# Design review: a minibinder for a Pseudomonas colicin D immunity protein domain

The target is a Pseudomonas protein containing a colicin D immunity protein domain; the sequence here may cover only one domain.

Target sequence: MDETISSYMILIKGYLAGAYSLERFSELYFELFKNEQSPLFEEAYGILDKLFGDLDAFTTNERLLQSDPDYYLGAEQVRHCIWCAYEALKGC

The site is largely helical and mixes aromatic side chains with charged ones, most of them acidic. The binder is a helical miniprotein of 66 residues that begins without a reliably predicted position on the target.

Starting sequence: NLEQEIFDLLKRLVEAKKKGDEEEILETKEKLRKAMKKFAKENGLKSRELHEIRKALYDYIDIALQ

Backbone model:
Amino acid sequence: MDETISSYMILIKGYLAGAYSLERFSELYFELFKNEQSPLFEEAYGILDKLFGDLDAFTTNERLLQSDPDYYLGAEQVRHCIWCAYEALKGC
Amino acid sequence: NLEQEIFDLLKRLVEAKKKGDEEEILETKEKLRKAMKKFAKENGLKSRELHEIRKALYDYIDIALQ
Repeated sequence: MDETISSYMILIKGYLAGAYSLERFSELYFELFKNEQSPLFEEAYGILDKLFGDLDAFTTNERLLQSDPDYYLGAEQVRHCIWCAYEALKGC
Repeated sequence: NLEQEIFDLLKRLVEAKKKGDEEEILETKEKLRKAMKKFAKENGLKSRELHEIRKALYDYIDIALQ
């Protein structure tokens, strides 16, 4: 398994197991992905970029959640997106 | 055009961050992300290329704030 992909999967698995808050996970994920320079497959970049966007769309602001429900994500939706990213990365 | 829209949204985001206006920050980030996806689609950019552009924009924003 690619060492870089393993790093993302370890981080995600820790969050899914309850090791840290969603806010803390997002901070760690943003730093890891913003500094990503590894020669990953295009599909892997797509998965990581989608998760980046999902975390960026997270809000607890109810007005925003209702203003564009196809874009903004609540905490339950974001947790599901994180799980989906983990499952997708396993196929890499 | 789309490039100008992205530039305008970038300026708007910087100003919102300076004010600490969290709702404006989130709304502007939404619009910027949508515009960047459209830009990448129209120009045939690969995910790595889009990532590098997005990274550069966020780095610029960080510099512009302090």

All structures and binding effects described here are computed rather than measured. Each mutant is made from, and compared with, the best design so far, called the incumbent.

## Histidine 51 to phenylalanine

The binder's His51, in helix 3, has no assignable contacts in the starting model. With phenylalanine there, predicted binding is judged better, and the mutant becomes the incumbent. Phe51 settles against the target's Phe33, Glu36, Leu40, Tyr45 and Leu48. This mostly hydrophobic patch probably suits a nonpolar ring better than a polar imidazole.

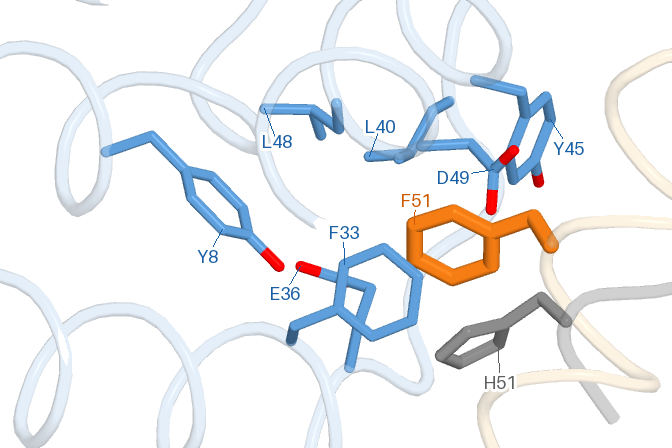
Histidine 51 (gray) to phenylalanine (orange), with target residues in blue, including Phe33, Leu40, Tyr45 and Leu48. Throughout, dashed lines are the polar contacts of just the one model drawn; a bond that most other predictions lack is treated as absent in the text.

## Phenylalanine 51 to glutamine, tyrosine 58 to isoleucine

In binder helix 3, Phe51 occupies that patch, while Tyr58 rests on the target's Phe52 and hydrogen-bonds to its Asp56. These substitutions are predicted to leave the binder far less able to bind, and the incumbent stays. No dependable pose emerges. A polar amide likely fits the patch poorly, though either substitution could be responsible.

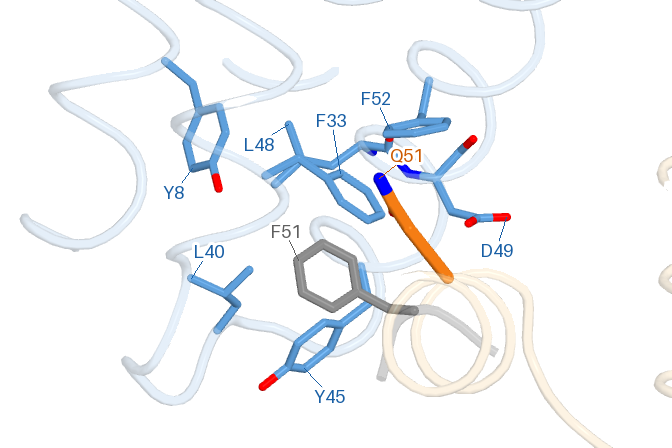
Phenylalanine 51 to glutamine, overlaid on the earlier pose near target Phe33, Tyr45 and Leu48.

## Lysine 11 to glycine

The binder's Lys11, in helix 1, makes no lasting contact with the target. With glycine, the binder is expected to bind much as before, so lysine stays. Gly11 also lacks contacts, and its usual cost to helix stability does not show here.

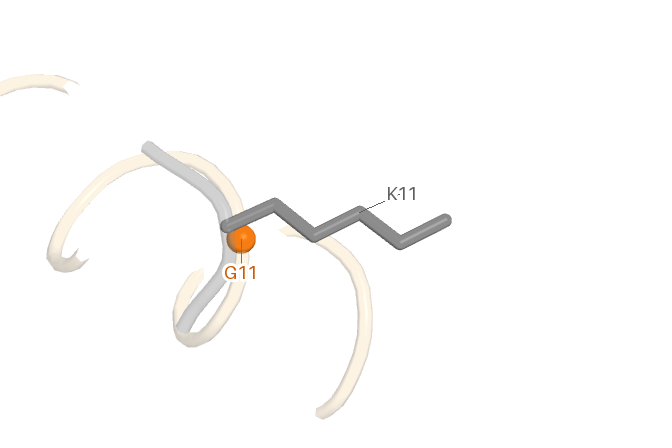
Lysine 11 to glycine, with no target residue near enough to draw.

## Arginine 33 to serine, arginine 54 to lysine

The binder's Arg33, in helix 2, touches target Gly53 and Tyr71, hydrogen-bonds to that glycine's backbone and forms a salt bridge with target Asp54. Binder Arg54, in helix 3, lies against target Phe33, Asp49 and Phe52, pairing with the aspartate. Set against the incumbent, the mutant is a far weaker predicted binder and is dropped. It cannot be placed reliably. Serine lacks arginine's reach and lysine its flat, hydrogen-bonding tip; either loss may matter.

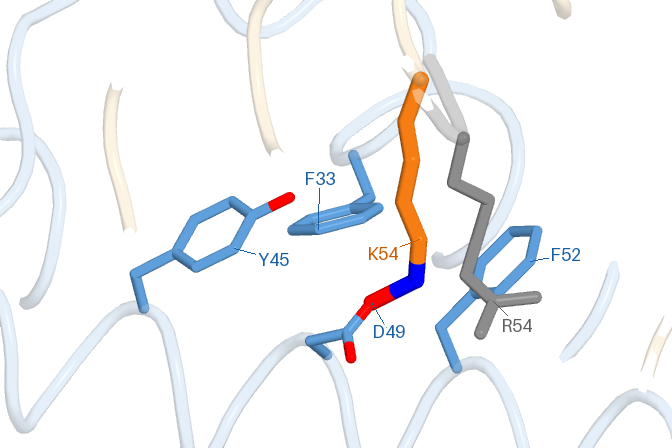
Arginine 54 to lysine beside target Phe33, Tyr45, Asp49 and Phe52.

## Serine 47 to alanine

The binder's Ser47, in helix 3, leans on target Tyr45. The alanine mutant's computed binding is judged about equivalent, and the incumbent stands. Ala47 keeps the contact, suggesting that the hydroxyl adds little.

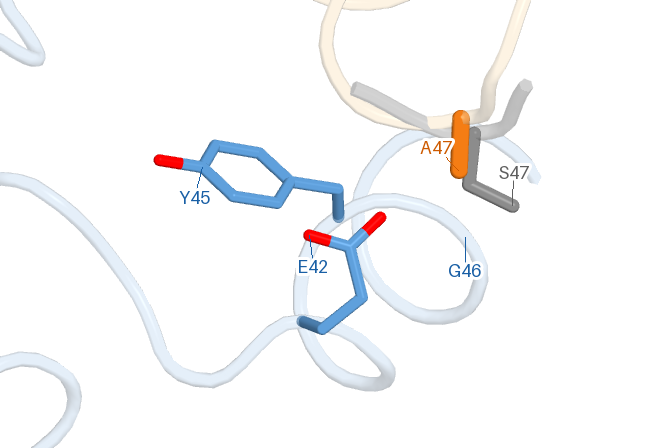
Serine 47 to alanine near target Glu42, Tyr45 and Gly46.

## Arginine 33 to histidine

The binder's Arg33, which reaches target Gly53, Asp54 and Tyr71, now changes alone. Histidine is predicted to leave the binder much less able to bind, so arginine stays. The pose becomes uncertain. A shorter, mostly neutral side chain probably cannot span the same contacts, and losing this arginine could also explain the serine-containing mutant's result.

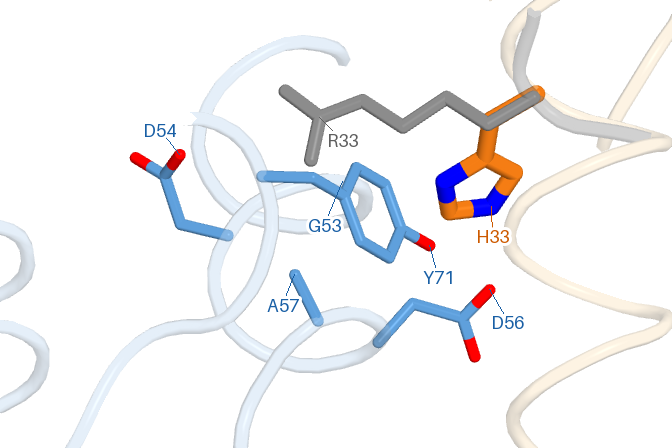
Arginine 33 to histidine, overlaid on the earlier pose near target Gly53, Asp54 and Tyr71.

## Lysine 29 to aspartate

The binder's Lys29, in helix 2, lies against target Asp56 in a salt bridge. With aspartate, the binder is expected to bind far less avidly, and the mutant is discarded. The model finds no convincing placement, plausibly because an attractive charge pair becomes a repulsive one.

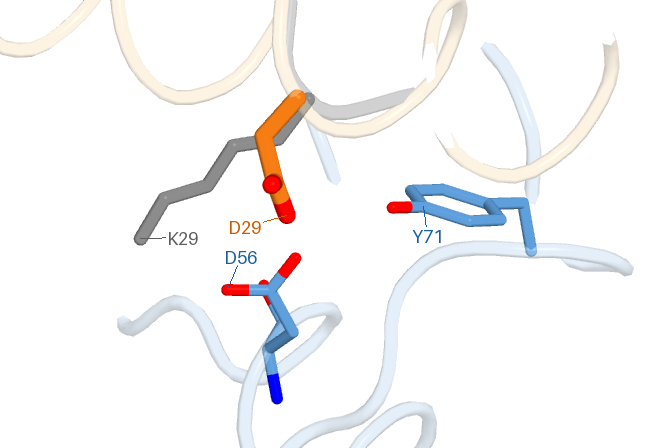
Lysine 29 to aspartate, overlaid on the earlier pose near target Asp56 and Tyr71.

## Arginine 48 to lysine, arginine 54 to phenylalanine

In binder helix 3, Arg48 touches and hydrogen-bonds to target Tyr45, while Arg54 pairs with target Asp49 beside two aromatic rings. The mutant is modelled as a much weaker binder than the incumbent, which stays. Its contacts cannot be assigned. Phenylalanine offers the aspartate no polar partner, a possible cost that cannot be separated from the substitution at 48.

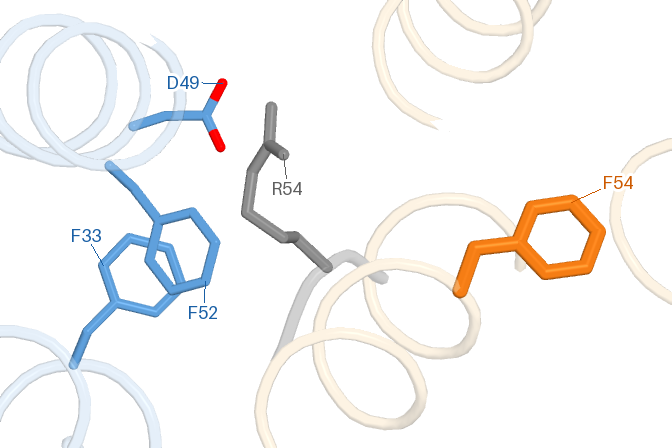
Arginine 54 to phenylalanine, overlaid on the earlier pose near target Phe33, Asp49 and Phe52.

## Phenylalanine 51 to valine, arginine 54 to phenylalanine

The binder's Phe51 covers the hydrophobic patch, and its Arg54 pairs with target Asp49 one helical turn away. This mutant's predicted binding is judged worse, and neither substitution is kept. There is no trustworthy pose. Valine may underfill the patch, and phenylalanine may leave the aspartate unpartnered.

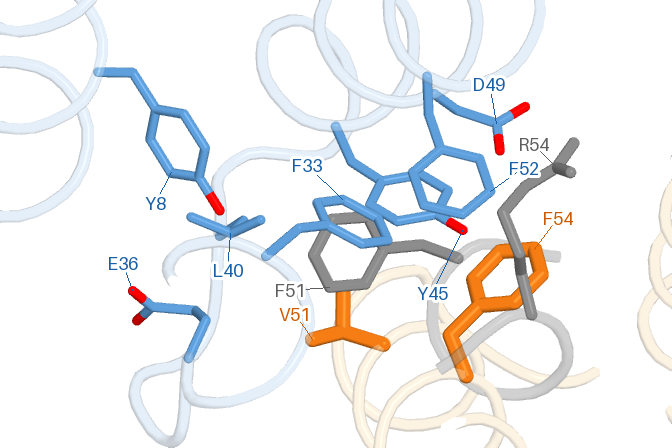
Phenylalanine 51 to valine and arginine 54 to phenylalanine near target Phe33, Tyr45, Asp49 and Phe52.

## Serine 47 to proline

The binder's Ser47 still touches target Tyr45. Proline is predicted to leave the binder about as able to bind, and serine is retained. Pro47 meets the same tyrosine, so the position appears to tolerate even a constrained backbone.

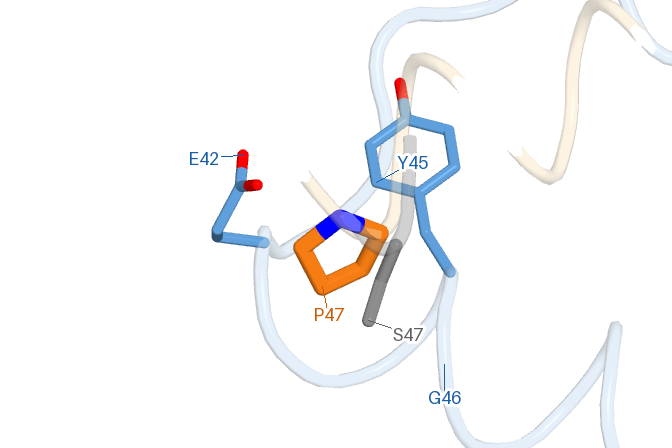
Serine 47 to proline near target Glu42, Tyr45 and Gly46.

## Leucine 26 to glutamine, glutamate 30 to arginine

In binder helix 2, Leu26 touches target Leu64. Binder Glu30 lies against the target's loop residues Asp68, Tyr71 and Tyr72, hydrogen-bonding to Tyr72 but bringing its negative charge close to Asp68. With both substitutions, the binder is expected to bind far more avidly and becomes the incumbent.

Arg30 contacts the same three residues and forms a salt bridge with target Asp68. Gln26 still touches target Leu64, adding a hydrogen bond to target Thr59 and a backbone hydrogen bond with target Tyr72. Turning repulsion into attraction likely helps, but glutamine's bonds may share the credit.

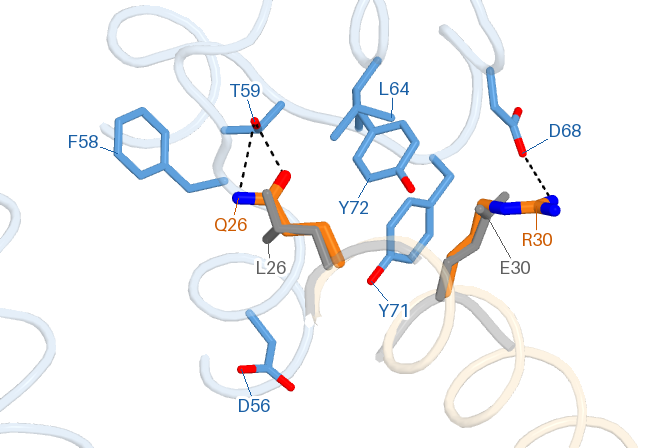
Glutamate 30 to arginine and leucine 26 to glutamine near target Thr59, Leu64, Asp68, Tyr71 and Tyr72.

## Arginine 54 to histidine, tyrosine 58 to lysine

The binder's Arg54 touches the target's Phe33 and Phe52 and pairs with its Asp49; binder Tyr58 contacts target Phe52 and Asp56. Set against the incumbent, this mutant is a far stronger predicted binder and replaces it.

His54 keeps both aromatic contacts and hydrogen-bonds to target Asp49, while Lys58 lies against target Phe30 and Lys34. Elsewhere, binder Lys29 gains a hydrogen bond to the backbone of target Asp56, and binder Phe51 gains contact with target Asp49. Binder Leu50 loses that contact, and binder Arg33 loses its salt bridge to target Asp54. These scattered changes suggest that the binder reseats into a better fit, with neither substitution's share isolated.

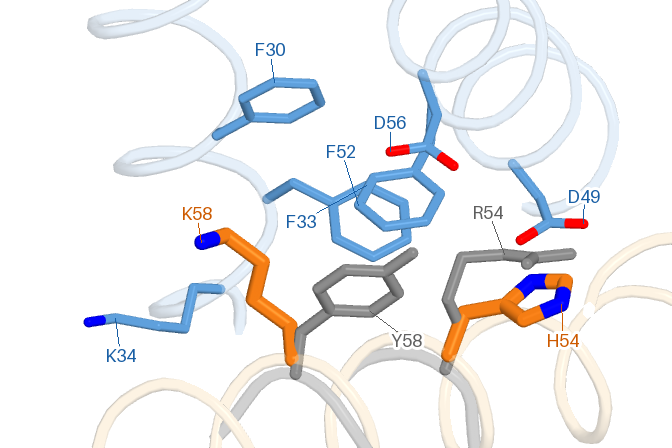
Arginine 54 to histidine and tyrosine 58 to lysine near target Phe30, Phe33, Lys34, Asp49 and Phe52.

## Lysine 29 to histidine, phenylalanine 51 to valine

The binder's Lys29 now engages both the side chain and backbone of target Asp56, and binder Phe51 touches target Phe33, Glu36, Tyr45, Leu48 and Asp49. The mutant's computed binding is judged far worse, and the incumbent holds. No clear pose remains, perhaps because shorter side chains loosen both contacting helices at once.

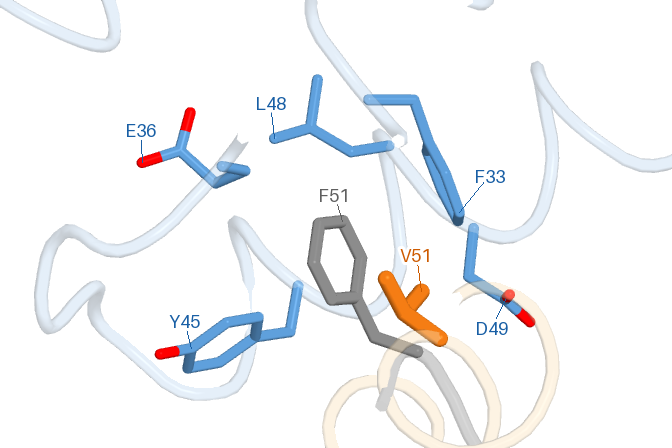
Phenylalanine 51 to valine, overlaid on the earlier pose near target Phe33, Tyr45 and Leu48.

## Lysine 18 to arginine

The binder's Lys18, in helix 1, has no persistent target partner. Arginine is expected to leave binding about the same and is not adopted. It too stays clear of the target, which likely explains the indifference.

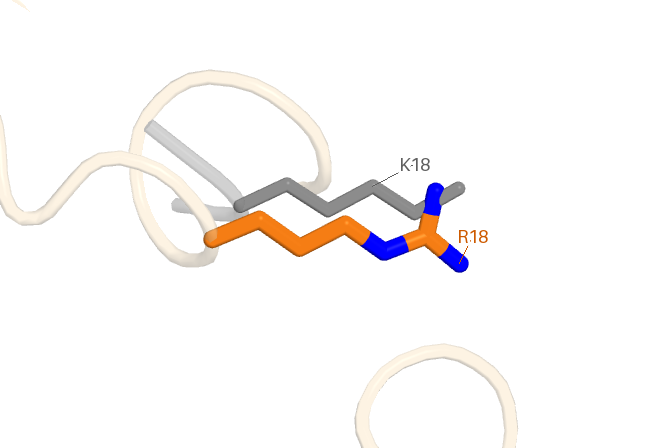
Lysine 18 to arginine, with no target residue within drawing range.

## Lysine 29 to serine, lysine 34 to asparagine

In binder helix 2, Lys29 holds target Asp56, while Lys34 only grazes target Asp68. With these substitutions, the binder is predicted to bind less avidly, so both lysines stay. Ser29 merely brushes target Asp56 and Tyr71, and Asn34 scarcely reaches that tyrosine. Binder Gln26 regains a hydrogen bond to target Thr59 that the incumbent lacks. Losing the hold on Asp56 is the likeliest cause, though the substitution at 34 may contribute.

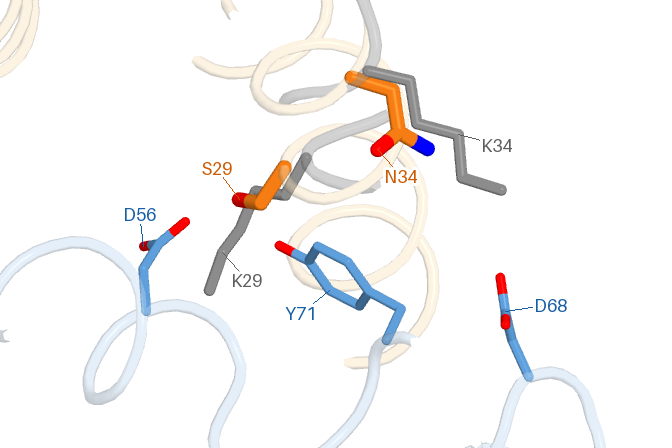
Lysine 29 to serine and lysine 34 to asparagine near target Asp56, Asp68 and Tyr71.

## Arginine 30 to glutamate, serine 47 to asparagine

The binder's Arg30 pairs with the target's Asp68 and touches its Tyr71 and Tyr72. Binder Ser47 contacts target Glu42 and Tyr45, with a backbone hydrogen bond to the glutamate. The mutant is modelled as a far weaker binder than the incumbent and is set aside. Its placement is unreliable. Restored repulsion with Asp68 is the probable reason, since position 47 tolerates alanine and proline in an earlier design, although asparagine is untested alone.

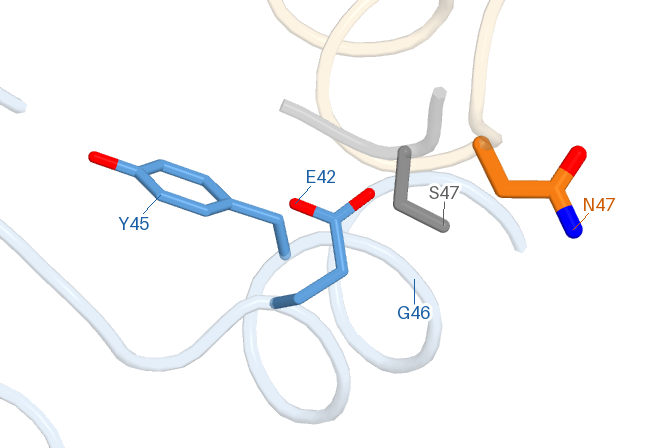
Serine 47 to asparagine, overlaid on the earlier pose near target Glu42, Tyr45 and Gly46.

## The final design

The overall best design carries histidine 51 to phenylalanine, leucine 26 to glutamine, glutamate 30 to arginine, arginine 54 to histidine and tyrosine 58 to lysine. It is predicted to bind far better than the start, with a confidently modelled interface.

Final sequence: NLEQEIFDLLKRLVEAKKKGDEEEIQETKRKLRKAMKKFAKENGLKSRELFEIHKALKDYIDIALQ

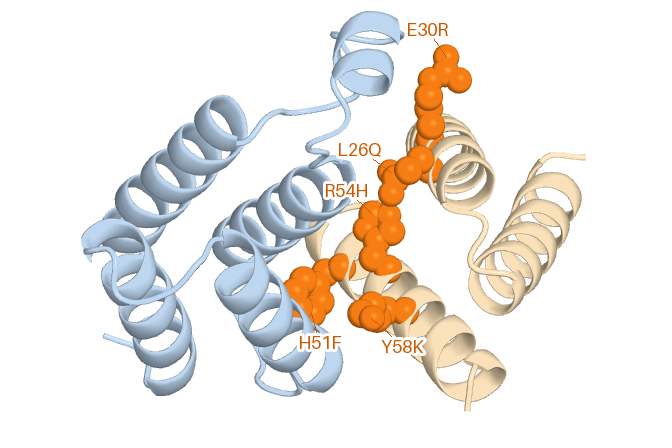
The final complex, with the target pale blue, the binder pale orange and side chains that differ from the start as orange spheres.

## What this target wants

On binder helix 3, the predictions favor a large nonpolar ring at 51, against target Phe33, Tyr45 and Leu48; this is the only gain traced to a single substitution. They also favor His54, which combines aromatic packing with a hydrogen bond to target Asp49, together with Lys58.

On binder helix 2, they favor long, positively charged side chains: Lys29 at target Asp56, Arg30 at target Asp68 and Arg33 against target Tyr71. Gln26 accompanies Arg30, though its own value is unknown. Three unvaried binder residues also contribute contacts: Glu23 pairs with target Arg63, Asp62 pairs with target Lys34, and Lys55 hydrogen-bonds to the backbone of target Glu36.

Single substitutions at binder positions 11, 18 and 47 make little predicted difference. The predictions argue against acidic residues at 29 or 30, shorter side chains at 29 or 33, glutamine or valine at 51, and phenylalanine at 54, although the evidence against those choices at 30, 51 and 54 comes only from paired substitutions.